# Fitting a nanobody to an HPr family phosphocarrier protein

How can a binder cover exposed hydrophobic side chains while satisfying the charges around them? This site on the HPr family phosphocarrier protein of a Planctomycetaceae bacterium mixes leucine, isoleucine, methionine and phenylalanine with arginines and acidic residues, which are costly to bury without partners.

Target sequence: MSVSMGKSQTETRSVELCLEQGLHLRVCSLLVSIVTPFDGSVKISHQDRTADATSMFELLQLVALKGAVLEIEANGNDPTSVIDQIEEVLSGKREY

Starting nanobody (VHH): QVQLQESGGGLVQPGGSLRLSCAASGSTDSINLTGWYRQDPGKGRELVALIFNDGDTSYAGSVKGRFTISRDNAKNTVYLEMSSLKPEDTAVYYCNAMIIDRGFVTRNFWGQGTQVTVSS

Here is the predicted structure of the unmutated complex.
Amino acid sequence: MSVSMGKSQTETRSVELCLEQGLHLRVCSLLVSIVTPFDGSVKISHQDRTADATSMFELLQLVALKGAVLEIEANGNDPTSVIDQIEEVLSGKREY
Amino acid sequence: QVQLQESGGGLVQPGGSLRLSCAASGSTDSINLTGWYRQDPGKGRELVALIFNDGDTSYAGSVKGRFTISRDNAKNTVYLEMSSLKPEDTAVYYCNAMIIDRGFVTRNFWGQGTQVTVSS
Repeated sequence: MSVSMGKSQTETRSVELCLEQGLHLRVCSLLVSIVTPFDGSVKISHQDRTADATSMFELLQLVALKGAVLEIEANGNDPTSVIDQIEEVLSGKREY
Repeated sequence: QVQLQESGGGLVQPGGSLRLSCAASGSTDSINLTGWYRQDPGKGRELVALIFNDGDTSYAGSVKGRFTISRDNAKNTVYLEMSSLKPEDTAVYYCNAMIIDRGFVTRNFWGQGTQVTVSS
């Protein structure tokens, strides 16, 4: 049986929030739905605030409005895929 | 507990249509969000479509305008209607249901998956 330790990777990306109403409850629910099945951890930061992306309360507390630059950090298996999905939401390319 | 059963996958030609079903049984009153995900081997699961309790929906950009998620509360079943299918839509499709209590996901449940293959 192989050891799984070589599959965890870290990726970061900066994304501008393009949503007219910012990072509101409905958007946070969507982000949680993207991140919850991810095998790893995701953090989203706005200025000096950092949120665990599986927590709707922490995401709301980022107080991010349209134009905010958010830093996404994903550590786990296939972090590029989860960050791509998050970016699609934040950039306004996903249905609202 | 909640059990999810997917059905409706299969082989279809490009441009074709399929309807996937996700039947939920058990303690379904607490479900807040239901979604369809898809996965290629060795990769993470991509959220394809999501339906909220109030009926609002969200779609990945790659499927917007082609896929429709809907819910039949009487049957405890969520559907994914797929049209204009492309080879890139080939994947195992999974249904997921989430229970959110006071802002936290307290549980989520997966079905076993249904294969969709789009090829000529």

All structures here are predicted, and every effect on binding is computed from them rather than measured. Each mutant is built on and compared with the incumbent, the best design so far. Numbering is sequential along each chain, not by an antibody scheme. Residues belong to the nanobody unless identified as the target's.

## CDR3 and CDR2 across the target's surface

Q: What does I100->L + F104->Y do in CDR3?

A: The mutant is predicted to bind more weakly. I100 rests against target M56, which leucine only grazes. Y104 gains closer contact with target F57, but S58 loses its hydrogen bond to the backbone of target E95. Neither mutation can be blamed alone.

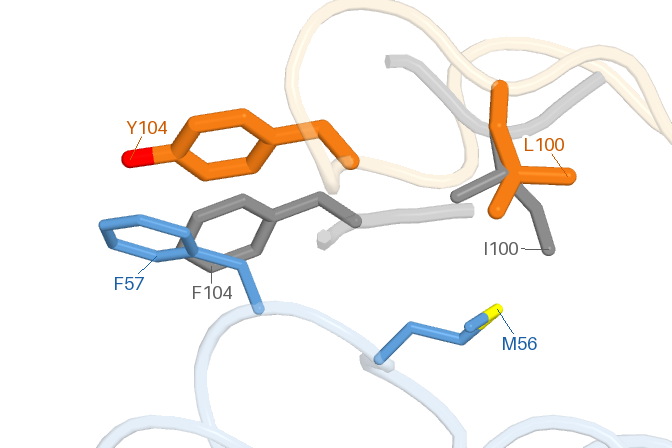
I100->L + F104->Y near target M56 and F57, with the old binder laid onto the new pose, old side chains gray, new ones orange and target residues blue. Throughout, dashed lines are the polar contacts of just the one model drawn; only those that persist from model to model count as bonds in the text.

Q: How does T57->I fare in CDR2?

A: The modelled interface improves, and this mutant becomes the incumbent. Threonine skims target E95, while isoleucine also brushes target Y96. A more hydrophobic side chain may suit this edge, though such light contacts explain little.

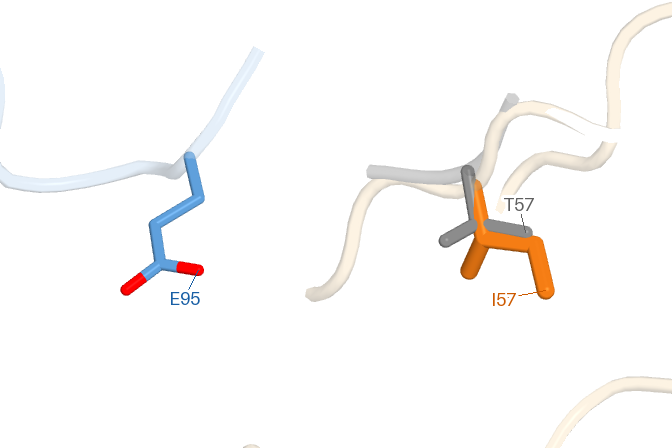
T57->I beside target E95.

Q: What about N108->H in CDR3?

A: It is predicted to be damaging. Asparagine hardly reaches target T36, whereas the histidine ring lies against it. Added contact is not necessarily favorable contact.

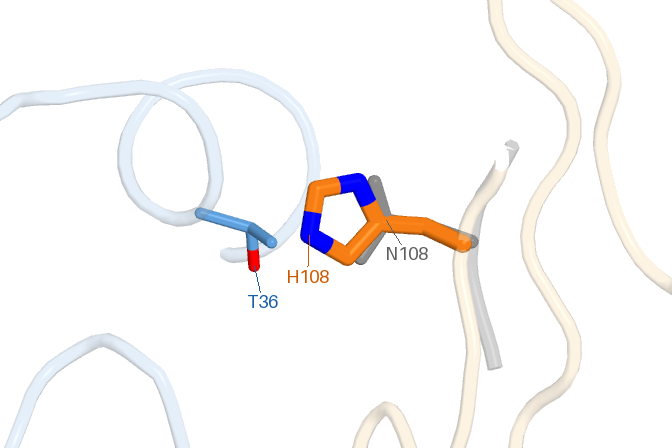
N108->H beside target T36.

Q: What follows from F52->Y in CDR2?

A: Predicted binding is far weaker. F52 lies against target R26 and S29, but the tyrosine mutant cannot be placed reliably on the target. The added hydroxyl may be hard to accommodate.

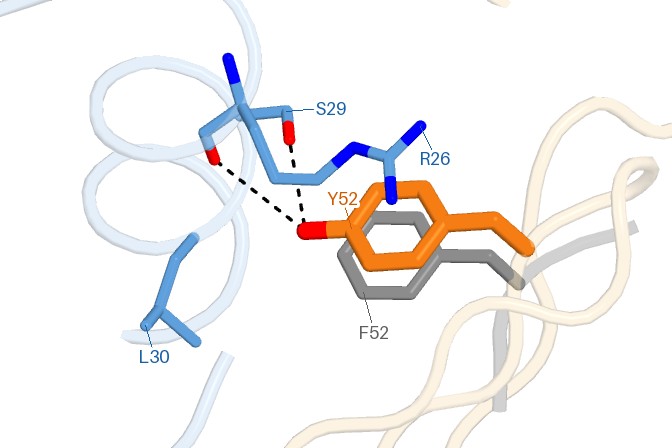
F52->Y near target R26, S29 and L30.

Q: How does I57->Y compare?

A: The modelled interface deteriorates. Both side chains only skim target E95 and Y96, and L50 gains contact with target L30, so the contacts do not explain the decline.

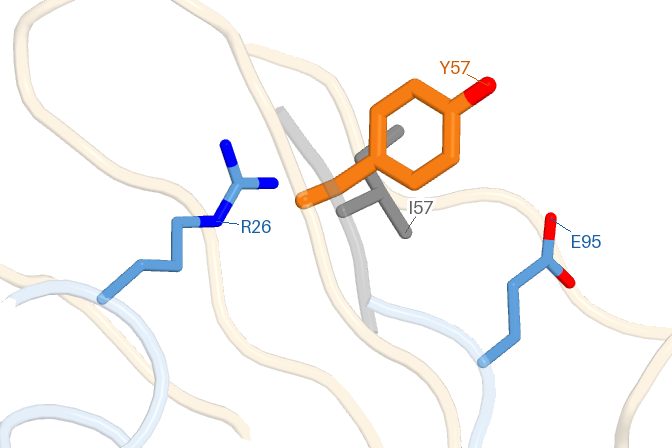
I57->Y near target R26 and E95.

## CDR1

Q: What is the effect of N32->D?

A: The mutant is predicted to bind far more tightly and becomes the incumbent, retaining I57. Neither residue makes a lasting target contact. In CDR3, V105 now meets target T36, while F104 loses its packing against target F57. The new negative charge may act indirectly on loop position, but the cause is uncertain.

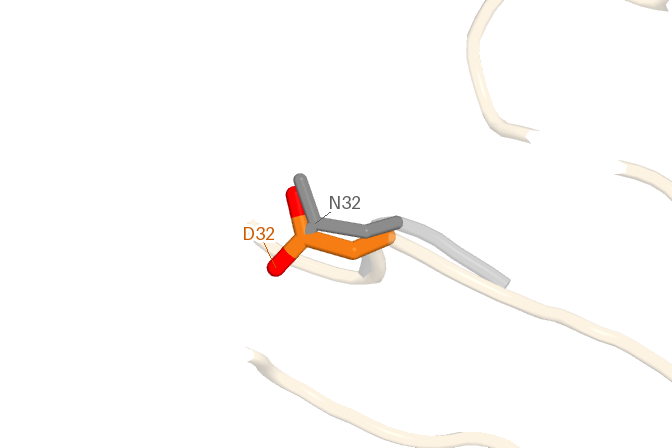
N32->D, with no target residue close enough to draw.

## The CDR2 face and the base of CDR3

Q: What happens with F52->V + S58->T?

A: The pair is predicted to be severely damaging. In the incumbent, F52 leans on target R26, while S58 hydrogen-bonds to target R94 and the backbone of target E95 and nestles against target Y96. The mutant yields no trustworthy binding arrangement. Losing the ring, crowding the serine's site, or both could be responsible.

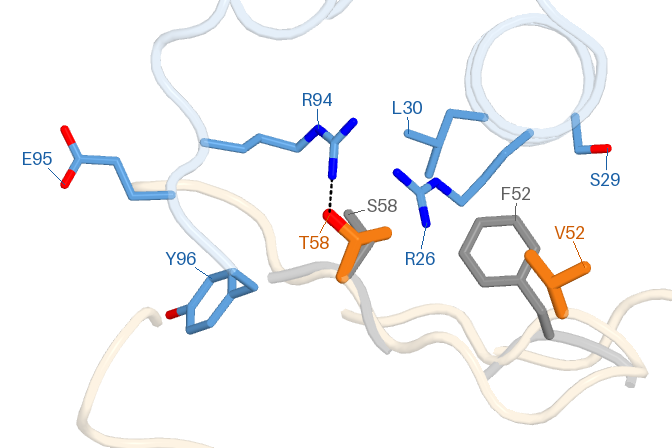
F52->V + S58->T among target R26, S29, L30, R94, E95 and Y96.

Q: And with F52->Y + Y59->S?

A: The modelled interface deteriorates sharply. Y52 keeps the packing against target R26 and adds a hydrogen bond to its backbone. Y59 lightly touches target R94 and E95, whereas serine reaches only the arginine. Since F52->Y also fared badly alone, Y59->S need not be the cause.

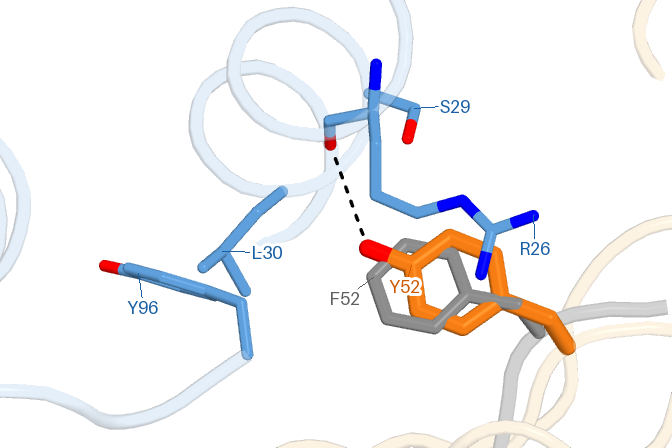
F52->Y near target R26, S29, L30 and Y96.

Q: What does Y59->H + N108->I bring?

A: Much weaker binding is predicted. H59 forms a backbone-to-backbone hydrogen bond with target E95, and I108 presses on target T36, which asparagine hardly reached. Meanwhile S58 loses its contact with target Y96. That loss may matter, but the two mutations' effects cannot be separated.

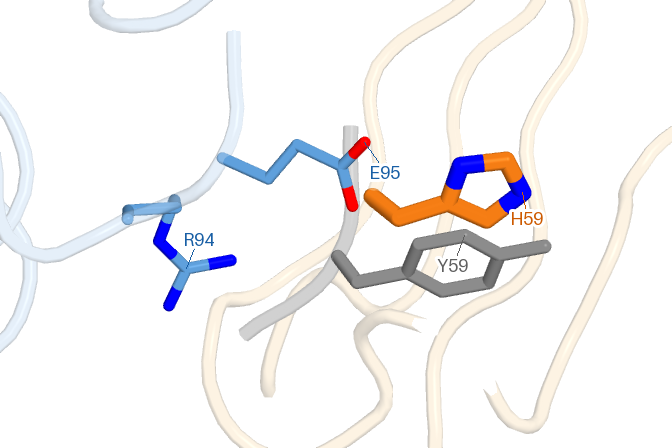
Y59->H beside target R94 and E95.

Q: How does N108->H behave with D32 present?

A: It is predicted to be strongly damaging. Histidine again settles against target T36. Every replacement tried at 108 increases this contact and appears in a poorer design, suggesting that extra bulk is unwelcome here.

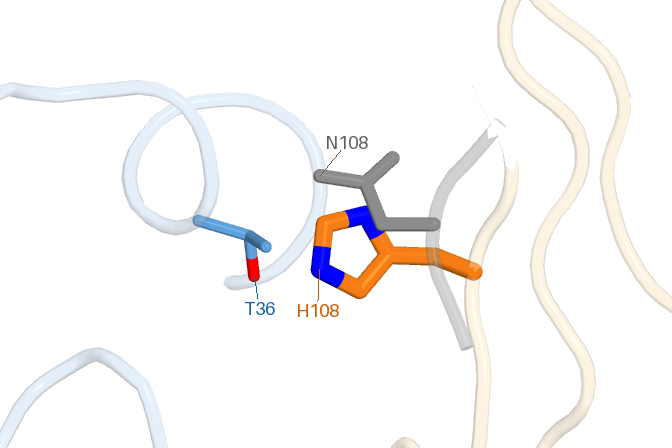
N108->H next to target T36.

Q: What comes of S58->D?

A: This mutant is predicted to bind far more weakly. Aspartate makes a salt bridge with target R94 and meets target L30, but gives up serine's contacts with target E95 and Y96. F52 gains packing against target S29, and Y59 a backbone hydrogen bond to target R94. In the framework, however, G44 loses its hydrogen bond to target D78, and L47 both its bond and its packing with target R94. The new charge pair seems to come at the expense of the wider fit.

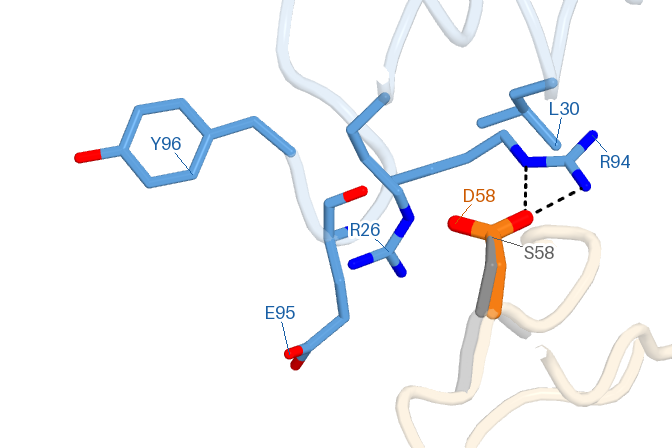
S58->D among target R26, L30, R94, E95 and Y96.

Q: How does F52->L fare?

A: The modelled interface deteriorates greatly. Leucine still lies against target R26, but D54 loses its salt bridge to that arginine. The flat phenyl ring may hold the arginine in position for pairing.

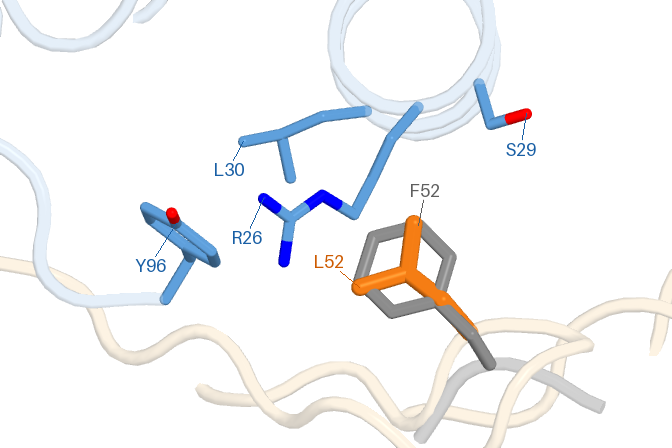
F52->L near target R26, S29, L30 and Y96.

## The rim of the interface and the CDR2 strand

Q: What does S30->G + R102->E do?

A: The pair is predicted to be advantageous and joins D32 and I57 in the incumbent. Position 30 in CDR1 has no persistent target contact, and position 102 in CDR3 only grazes target F57, before and after. F52 gains packing against target L30 and Y96, suggesting an indirect adjustment that cannot be credited to either mutation alone.

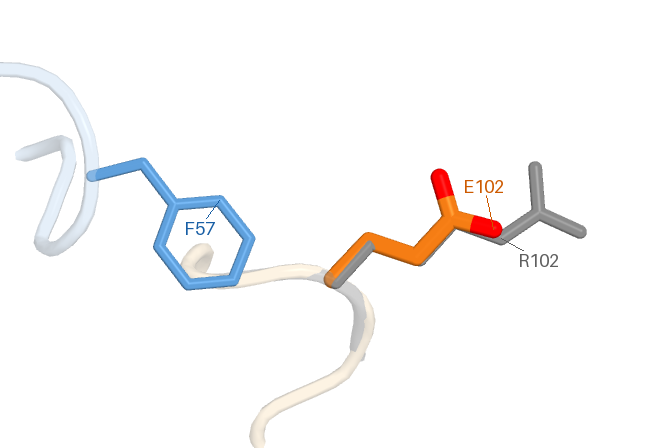
R102->E beside target F57.

Q: What about S58->L + Y59->Q?

A: Predicted binding falls steeply. No dependable complex emerges, so the new contacts are unknown. Leucine cannot reproduce the hydrogen bonding of serine's hydroxyl near target R94 and E95, a plausible cause, though replacing Y59 beside those residues may contribute.

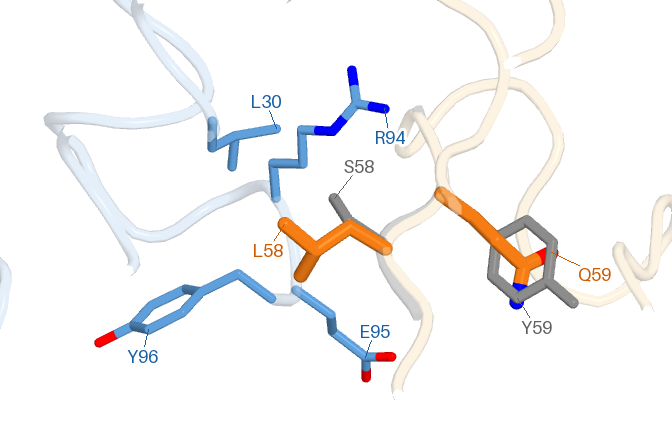
S58->L + Y59->Q laid onto the earlier design's pose, near target L30, R94, E95 and Y96.

Q: What is the effect of E102->L?

A: It is predicted to be tolerated, with essentially no change, and the incumbent keeps E102. Both residues merely brush target F57. A negative charge here therefore seems unnecessary.

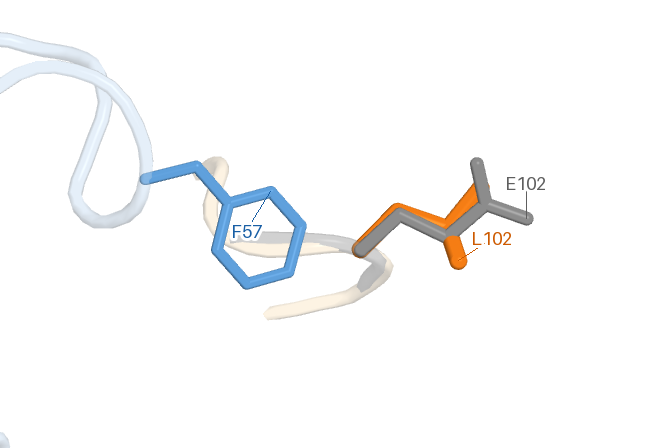
E102->L beside target F57.

Q: How does I57->V compare?

A: The mutant is expected to bind more weakly. Valine skims target E95 and Y96 as isoleucine does, but F52 loses its packing against target L30 and Y96, and R45 its backbone hydrogen bond to target Q85. One carbon may influence how the whole nanobody sits.

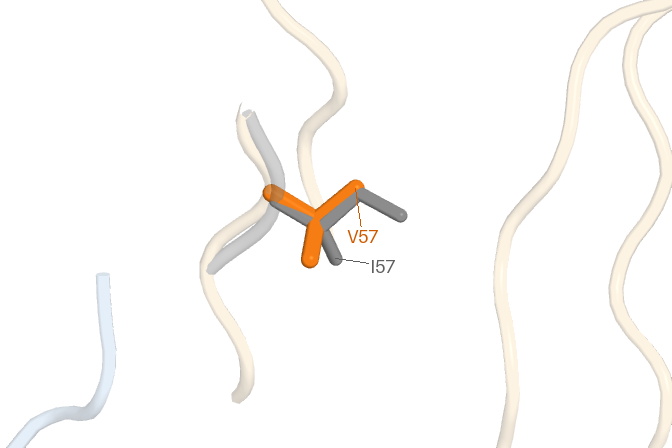
I57->V, with no target residue close enough to draw.

Q: What does I57->Y do in this incumbent?

A: The modelled interface deteriorates markedly. The light contacts with target E95 and Y96 persist, while F52 and R45 lose the same interactions as with valine. Since threonine, valine and tyrosine all trail isoleucine, size and shape probably matter alongside hydrophobicity.

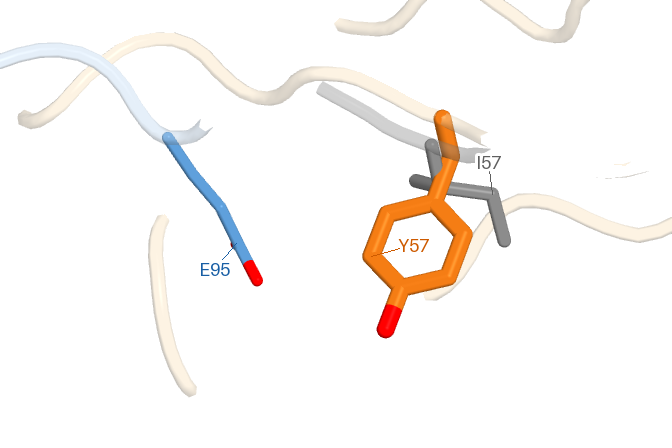
I57->Y beside target E95.

## The whole interface

The best design carries S30->G + N32->D + T57->I + R102->E. It is predicted to bind far more tightly than the start, and its interface is modelled with confidence.

Final sequence: QVQLQESGGGLVQPGGSLRLSCAASGSTDGIDLTGWYRQDPGKGRELVALIFNDGDISYAGSVKGRFTISRDNAKNTVYLEMSSLKPEDTAVYYCNAMIIDEGFVTRNFWGQGTQVTVSS

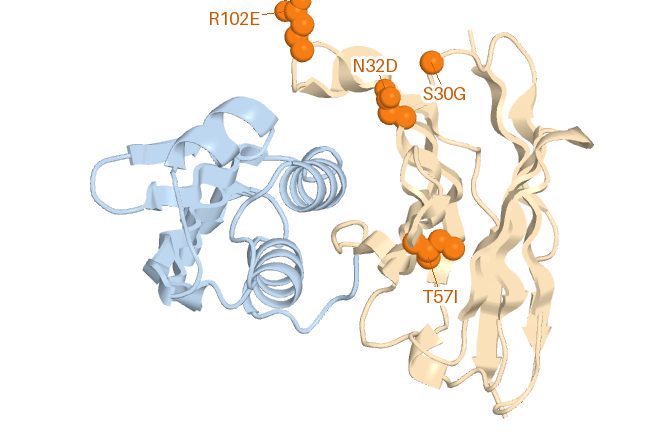
The whole final complex, with the target pale blue, the binder pale orange and side chains that differ from the start as orange spheres.

The predictions favor a closely fitted CDR2. Phenylalanine at 52 covers target R26, L30 and Y96, while acidic D54 and D56 pair with target R26. Small, polar S58 hydrogen-bonds to target R94 and E95.

The framework also carries the modelled interface, although no mutant tests it. Aromatic Y37 and W110 meet target P37, L47 covers target I34, and K64 pairs with target E95, while backbone groups bond to target D78, Q85, E88 and R94. In CDR3, hydrophobic M98 and V105 lie against target T36, and I100 against target M56.

Away from these close contacts, the predictions favor aspartate at 32, isoleucine at 57, and G30 together with E102, where leucine serves about equally well. They disfavor tyrosine or aliphatic residues at 52, larger or charged residues at 58, and added bulk at 108. A new salt bridge or hydrogen bond should be weighed against the contacts it displaces.